# Fitting a helical minibinder to a Nocardia response regulator

A methionine sits in the middle of this site on a response regulator from Nocardia, with small and hydrophobic helical neighbours around it and arginine-bearing loops on either side. The binder was a helical protein of 79 residues. All structures and binding effects here are model predictions, and experiments might show something different.

Target sequence: MNTHQLSITRAPQPPIPPSHPAPASRVLVVERHATTAEMALLVLAAAGYDALHAGSGAQALTLTPQWHPDLILLDILLPDLSGIDVCLRLCQTSSAPVMIVTAETEPAIIDLALTAGACDYLPKPFRTADLITRIGTRLGR

Starting binder sequence: MDEAIEEVEEIRDEVDFRLSNPEGFDEEAIDDLEFEIFRLMHELDQLRDGSDDEEDKRRYKDYQKDLRFYIRALRRLAR

Folding the sequences together gives this model.
Amino acid sequence: MNTHQLSITRAPQPPIPPSHPAPASRVLVVERHATTAEMALLVLAAAGYDALHAGSGAQALTLTPQWHPDLILLDILLPDLSGIDVCLRLCQTSSAPVMIVTAETEPAIIDLALTAGACDYLPKPFRTADLITRIGTRLGR
Amino acid sequence: MDEAIEEVEEIRDEVDFRLSNPEGFDEEAIDDLEFEIFRLMHELDQLRDGSDDEEDKRRYKDYQKDLRFYIRALRRLAR
Repeated sequence: MNTHQLSITRAPQPPIPPSHPAPASRVLVVERHATTAEMALLVLAAAGYDALHAGSGAQALTLTPQWHPDLILLDILLPDLSGIDVCLRLCQTSSAPVMIVTAETEPAIIDLALTAGACDYLPKPFRTADLITRIGTRLGR
Repeated sequence: MDEAIEEVEEIRDEVDFRLSNPEGFDEEAIDDLEFEIFRLMHELDQLRDGSDDEEDKRRYKDYQKDLRFYIRALRRLAR
């Protein structure tokens, strides 16, 4: 049985303007492993974000100008391109903050990503609450 | 490698306990559990990347499906 909403066509009373929910912020997850990415997408969706997965650096560079993410989670351990080069290109061509989320532990490589313009670094494995808090901070929430 | 699988089974028991006892919701325990799930997912990804054995890769993938289900269930509980 379909719920049916009746239309009222009588002269309107002064309406309370409808409150439109703000569109969900868009988070691009750049992660080579679909398994980990899918879990991250579930966590982001539960937190109210619209999340999309890019499985490679090339895909991230293609999707960013098409989808216009509000924030990018970037694992620099990518199958196709230098993660530092991808970070640099994303920061140069998009206004979205880029947060590094990676199992890479070499401090010099992390420093290169931050120098390239990444706004934060979260080592893997991470706590779900920490991820969500950091994303909110970067999005002004 | 048997250690990672053994840990997934321990995680299953803890997830089952939390889902069966929603009145005793413990936000820190859920957060700890989710951290371990992400850690194990990563470990299983590494094992699959390094394996040439198709049967082992299928086993790892099955456990990864379990971990994904646990995250989904815990996220619903935390709402």

The binder's second helix lay across the site. Its F38 rested against that methionine, target M39, as well as A40, V43 and F126. Toward one end, binder D31, D32, E34 and F35 met the target loop from P125 to R127 and the helix beginning at T128. Toward the other, binder D45 and D49 reached target H33. The third helix brought R68, I71, R72 and R75 against the target's helical face from E38 to A46.

Each design was compared with the template, meaning the best design up to that point. Changes always refer to binder residues.

## The second helix across the site

F38L/M41Y/D49N/R72A was predicted to weaken binding sharply. Leucine at 38 still reached target M39 and F126 but no longer A40 or V43, suggesting that it filled less of the hydrophobic centre. Binder Y41 bonded to the backbone of target T35 while leaving T36, and N49 lost the hydrogen bond to target H33. A72 stayed against target L42.

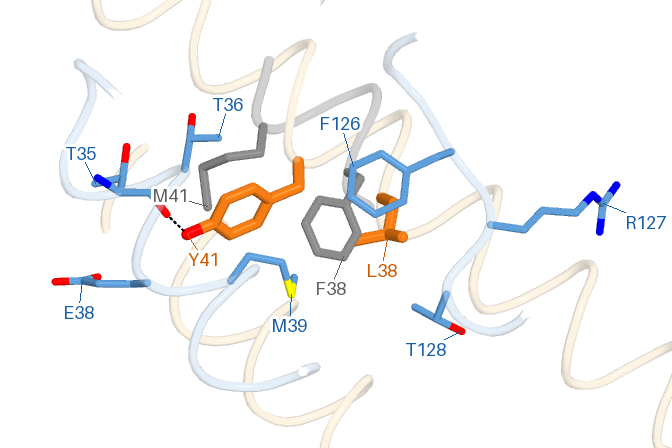
F38L and M41Y near target T35, T36, M39 and F126, with old side chains gray, new ones orange and target residues blue. These views use one predicted model apiece and draw its polar contacts as dashes; the discussion ignores those that don't recur across predictions.

With F35V/R39Q/M41P, the modelled interface deteriorated severely, and no reliable pose emerged. Valine offered much less surface than the ring that had covered target P125, F126 and R127, and a proline inside the second helix would be expected to distort it. Either could have contributed.

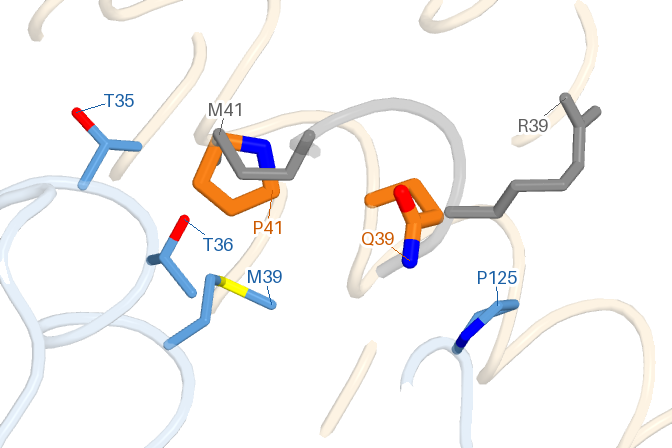
M41P and R39Q with target T35, T36, M39 and P125.

D31M/R48N/R79F also brought a large loss in predicted binding. Binder D31 had formed a salt bridge with target R127 and a hydrogen bond to the backbone of A129. Methionine kept neither, and probably suited this polar spot poorly. The other two changes removed only glancing contacts.

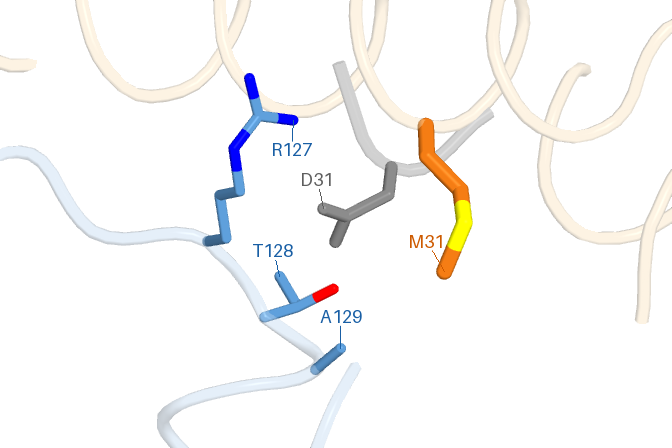
D31M beside target R127, T128 and A129.

The modelled interface deteriorated greatly with F35W/D45N/L67A/I71T. The tryptophan held target F126 and R127 but left P125, and binder N45 lost the hydrogen bond to target T35. On the third helix, A67 and T71 offered less hydrophobic surface, with T71 no longer reaching target L42.

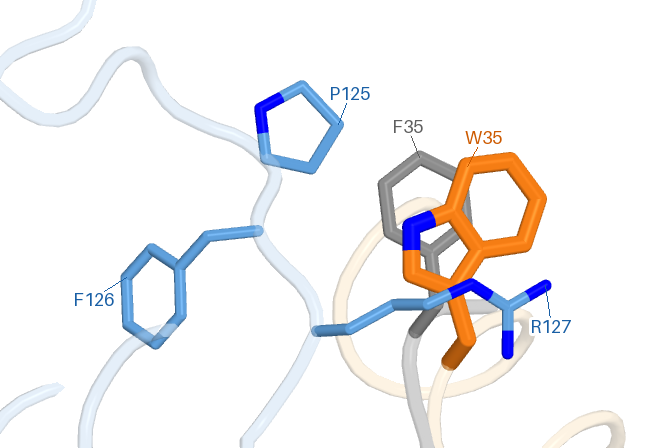
F35W against target P125, F126 and R127.

D31Q/F35Y/M41A/Q46E was predicted to strengthen binding, and it became the template. Binder Q31 gave up the salt bridge but hydrogen-bonded to the side chain of target T128 and the backbone of T128 and A129. An amide can both donate and accept, which may suit the exposed start of a helix. Binder E28 now paired with target R127, and Y35 kept the old ring's contacts.

A41 only brushed the target, E46 had no lasting contact, and binder D45 and D49 lost their hydrogen bonds. The gain belonged to the set, since no change was tested alone.

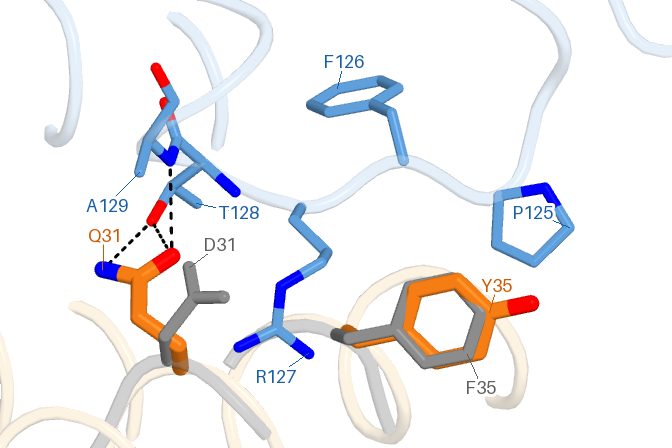
D31Q and F35Y along the target segment from P125 to A129.

## The helical face and its neighbouring loops

A29I/Q64L/I71L/R75F left predicted binding about the same, so the template stayed. Binder F75 added target L42 to the arginine's contacts with V43 and A46, while L71 let go of L42, perhaps an even trade. L64 lay against target T35 as glutamine had, and I29 stayed clear of the target. Binder E46 also found a salt bridge with target R32.

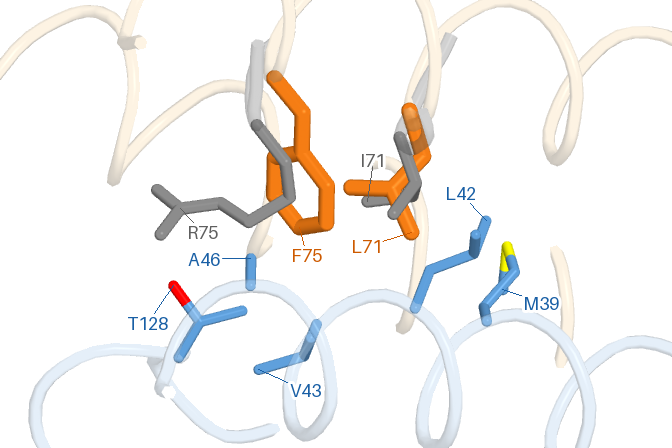
R75F and I71L near target M39, L42, V43 and A46.

F38N/R39Q/R75M was predicted to weaken binding drastically. Binder F38 had been nestled among target T36, M39, A40, V43, F126 and T128, whereas asparagine made just a hydrogen bond to the backbone of F126. Lost hydrophobic packing seemed the likeliest cause, because Q39 still touched target P125 and M75 covered L42, V43 and A46.

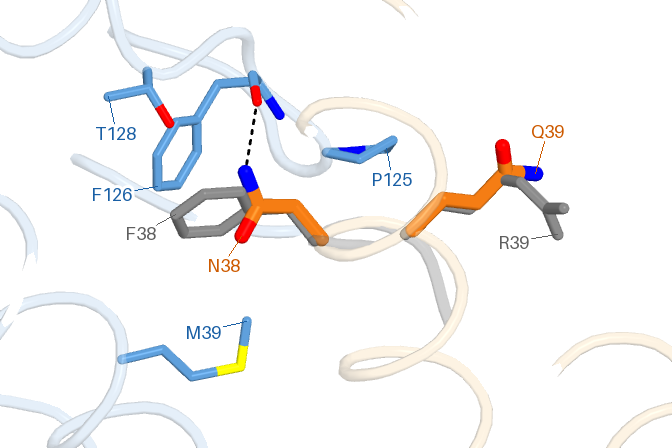
F38N and R39Q near target M39, P125, F126 and T128, with the old binder laid onto the new pose.

For E34Y/E46S/R72F, the modelled interface deteriorated so far that the binder could not be placed with confidence. Large rings had replaced the glutamate bonded to target T128 and the arginine lying against target L42. Crowding was plausible, but could not be checked without a dependable pose.

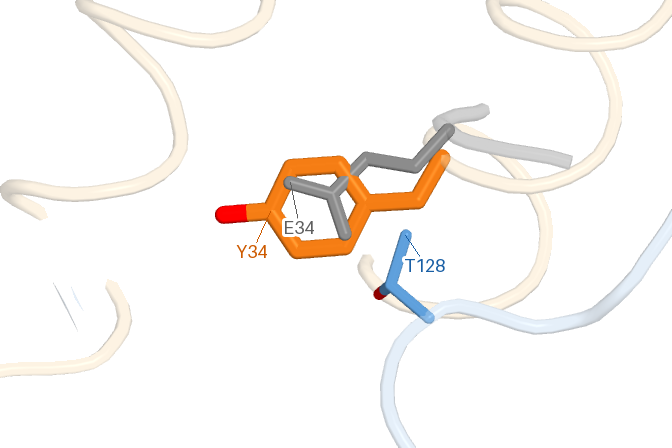
E34Y next to target T128.

D45V/R68K/R75F was likewise predicted to weaken binding severely, leaving the pose uncertain. Valine put a branched, helix-disfavouring side chain by target H33, and lysine replaced the arginine paired with target E38. F75 had already been tolerated in other company, so it was unlikely to be the sole cause.

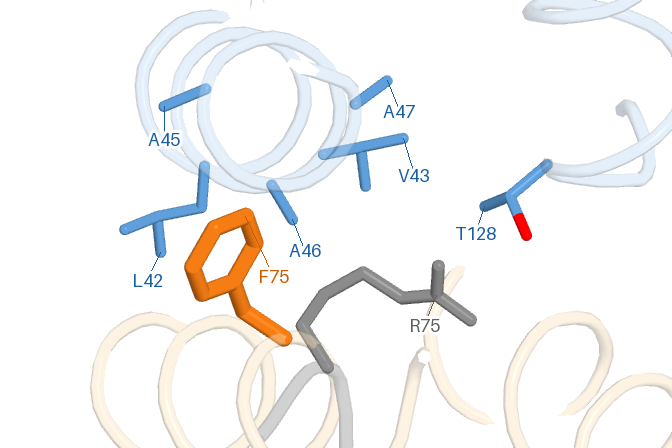
R75F near target L42, V43 and A46, with the variant laid onto the earlier design's pose.

Q31M/A41L/E46S/I71V gave another steep fall in predicted binding and no trustworthy pose. Methionine could not reproduce glutamine's hydrogen bonds to target T128 and A129, while leucine returned bulk to the position facing target T35, T36 and M39.

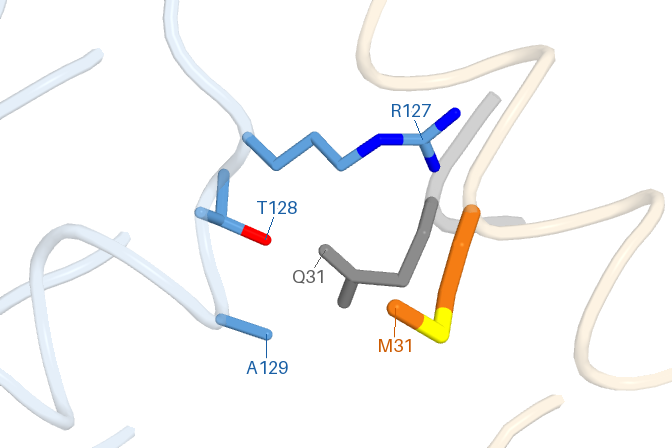
Q31M with target R127, T128 and A129.

The modelled interface deteriorated with E34M/I71V/R72K, though less drastically. Binder M34 touched target T128 without the glutamate's hydrogen bond, and K72 scarcely reached target L42. V71 preserved isoleucine's contacts with target M39 and L42, so the losses at 34 and 72 were the more visible suspects.

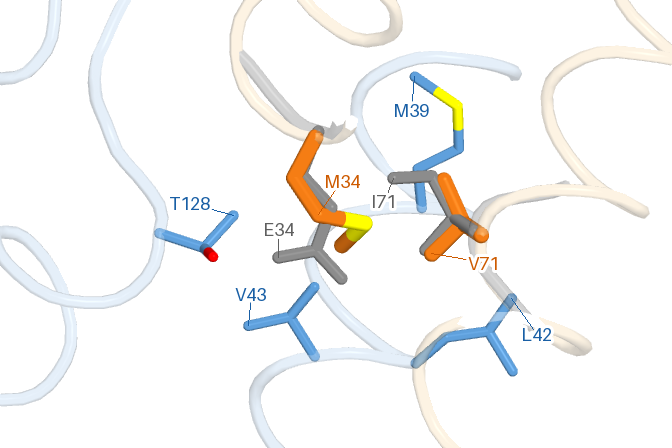
I71V and E34M near target M39, L42, V43 and T128.

Y35W/D45W/E46I was predicted to weaken binding greatly, and yielded no convincing pose. It enlarged the ring over target P125 to R127 and replaced two acids near target H33 with bulky hydrophobic residues, probably a poor match for that polar loop.

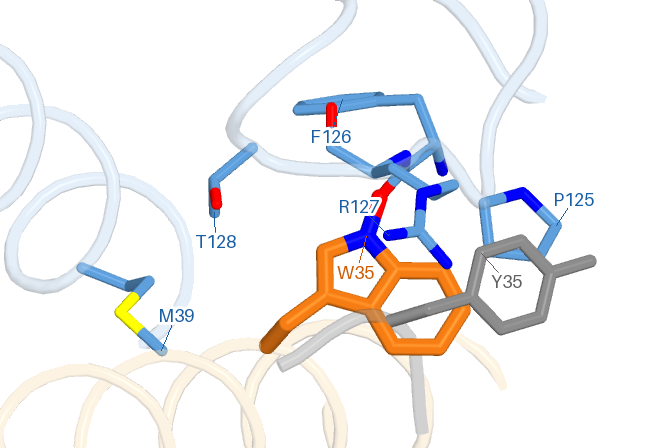
Y35W beside target P125, F126 and R127.

R39Q/D45G/R75Y lowered predicted binding. Binder Y75 covered target L42, V43 and A46 and bonded to T128, and Q39 stayed on target P125. However, G45 nearly lost touch with target H33, and glycine may have loosened the helix. Binder Q31 and I71 also shed contacts.

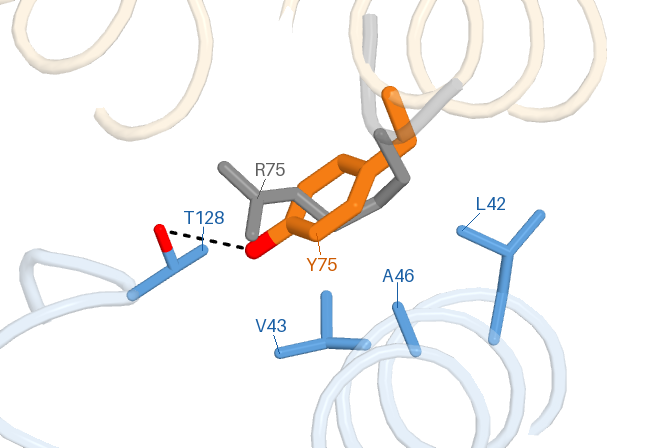
R75Y among target L42, V43, A46 and T128.

With Q31N/E34D/Y35L/R75Y, the modelled interface deteriorated markedly. Binder D34 and L35 kept their predecessors' partners, and Y75 again bonded to target T128. The shorter N31, though, missed the backbone of target T128 and A129, and binder E28 parted from target R127. Reach may therefore have mattered at 31.

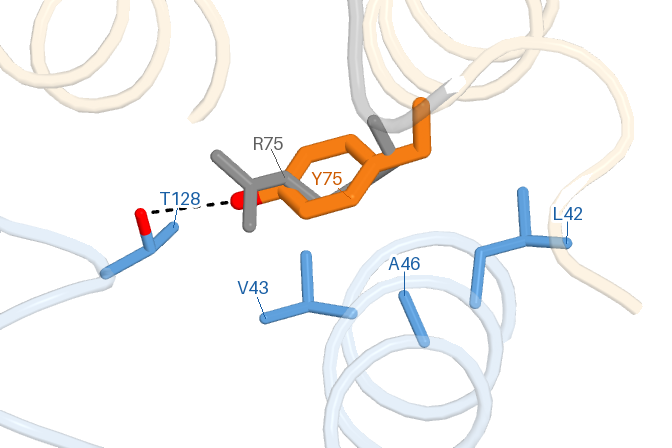
R75Y with target L42, V43, A46 and T128.

The modelled interface improved with D45S/Q64L/R75L, which became the new template. Binder L75 packed against target L42, V43 and A46, a nonpolar patch well matched to leucine, and L64 stayed on target T35. S45 remained against target H33, while binder E46 bonded to H33 and paired with target R32. Both L64 and that salt bridge had appeared earlier without a gain, pointing tentatively to S45, L75 or the combination.

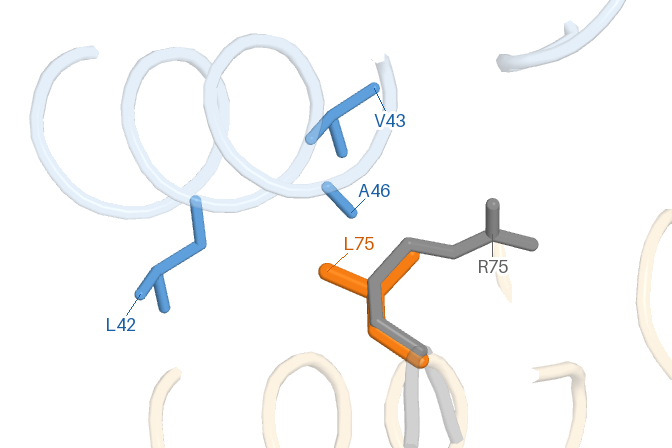
R75L against target L42, V43 and A46, with the old binder laid onto the new pose.

## The rim of the site

Y35W/R39K/R68H/L75Q was predicted to weaken binding. Binder W35 gained a hydrogen bond to the backbone of target P125, and K39 kept its contact there. But H68 lacked the salt bridge to target E38, and polar Q75 touched only V43, plausibly undoing the leucine's hydrophobic fit. Binder E46 also lost target R32.

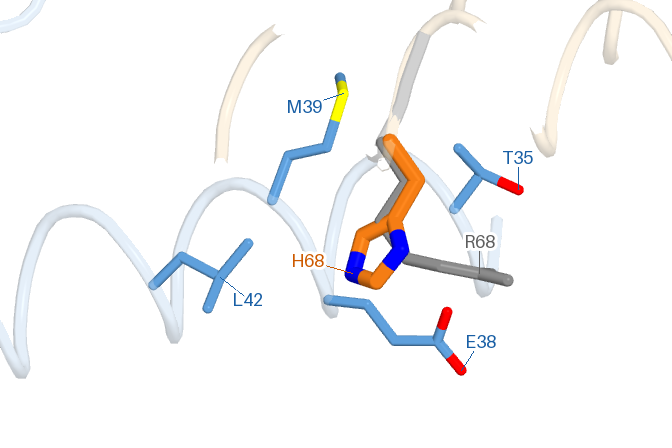
R68H near target T35, E38, M39 and L42.

Predicted binding fell heavily with Y35H/A41W/D49H/I71W, and the pose could not be trusted. Tryptophans at 41 and 71 may have crowded target M39 from both helices. Histidine also put a smaller, more polar ring over target F126.

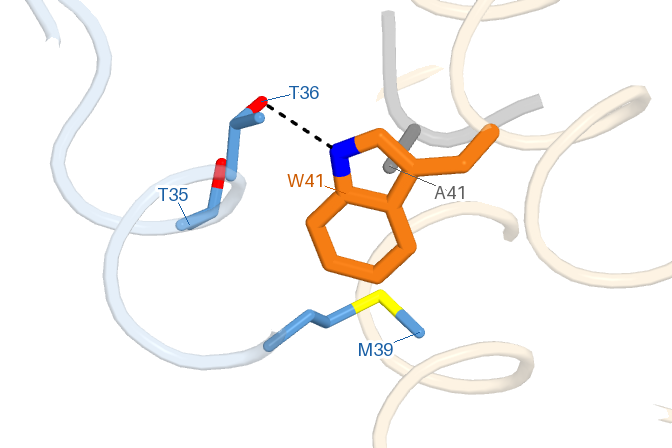
A41W facing target T35, T36 and M39.

H42D/R68L/I71V made little difference to predicted binding and was not carried forward. Binder H42 had touched target A103. Aspartate instead bonded to target H33 and T36 and paired with K124, but sat near the like charge of target E31. Binder L68 kept its packing on target E38 and M39 without the salt bridge, and V71 left target L42. Gains and losses may have cancelled.

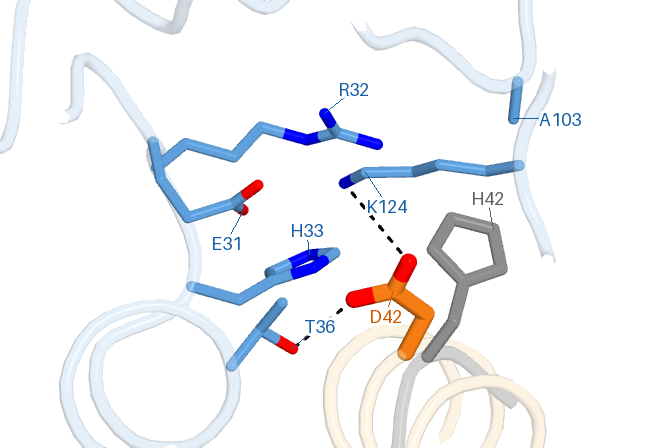
H42D among target E31, H33, T36, A103 and K124.

R18H/Q31E/E34M/I71V left the modelled interface about as good as the template's, which was retained. Binder H18 lay away from the target, and E31 kept hydrogen bonds to target T128 and the backbone of A129. M34 again lacked its hydrogen bond, while V71 held target M39 and L42. Their tolerance here cast some suspicion on R72K in the earlier design, although the template differed.

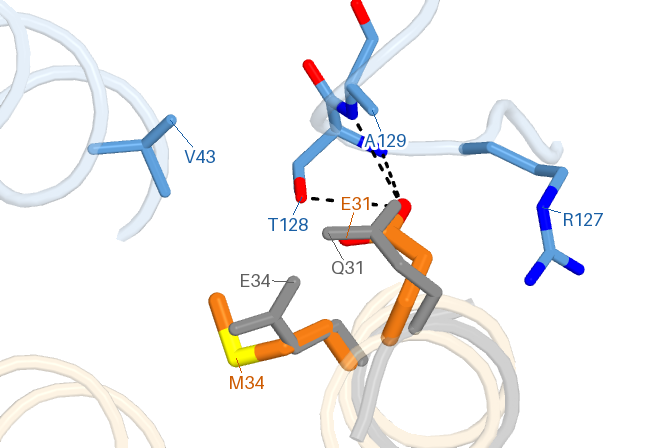
Q31E and E34M near target R127, T128 and A129.

## The whole interface

The best design overall carried D31Q/F35Y/M41A/D45S/Q46E/Q64L/R75L. It was predicted to bind more strongly than the starting binder, with a confidently modelled interface.

Final binder sequence: MDEAIEEVEEIRDEVDFRLSNPEGFDEEAIQDLEYEIFRLAHELSELRDGSDDEEDKRRYKDYLKDLRFYIRALLRLAR

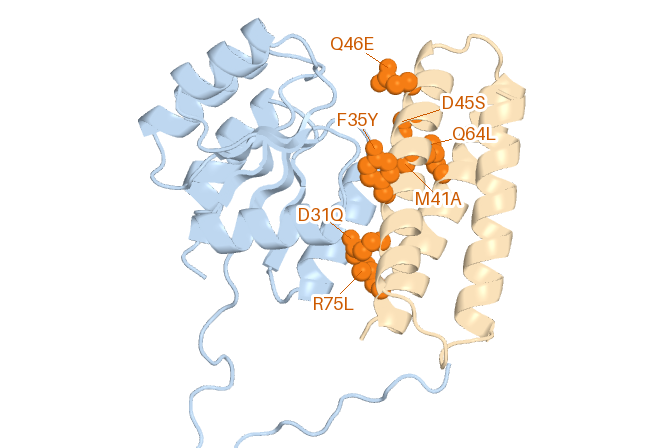
The final complex, with the target pale blue, the binder pale orange and side chains that differ from the start as orange spheres.

Because changes always came in groups, the preferences at single positions are inferences. The predictions favor a hydrophobic centre, with phenylalanine at binder 38 among target M39, V43 and F126, and tyrosine or phenylalanine at 35 over target P125 to R127. On the third helix, they favor an aliphatic residue at 71 against target M39 and leucine at 75 on target L42, V43 and A46.

At the edges, they favor polar side chains with enough reach: glutamine or glutamate at binder 31 for target T128 and A129, acids at 28 and 32 for target R127, and glutamate at 46 for target R32 and H33. Small residues fitted at 41 and 45, namely alanine and serine, while the hydrogen bond from 34 and the salt bridge from 68 appeared dispensable. The predictions argue against shrinking binder F38, and against methionine at 31, tryptophan at 35, added bulk at 41 or 45, and proline or glycine within the second helix.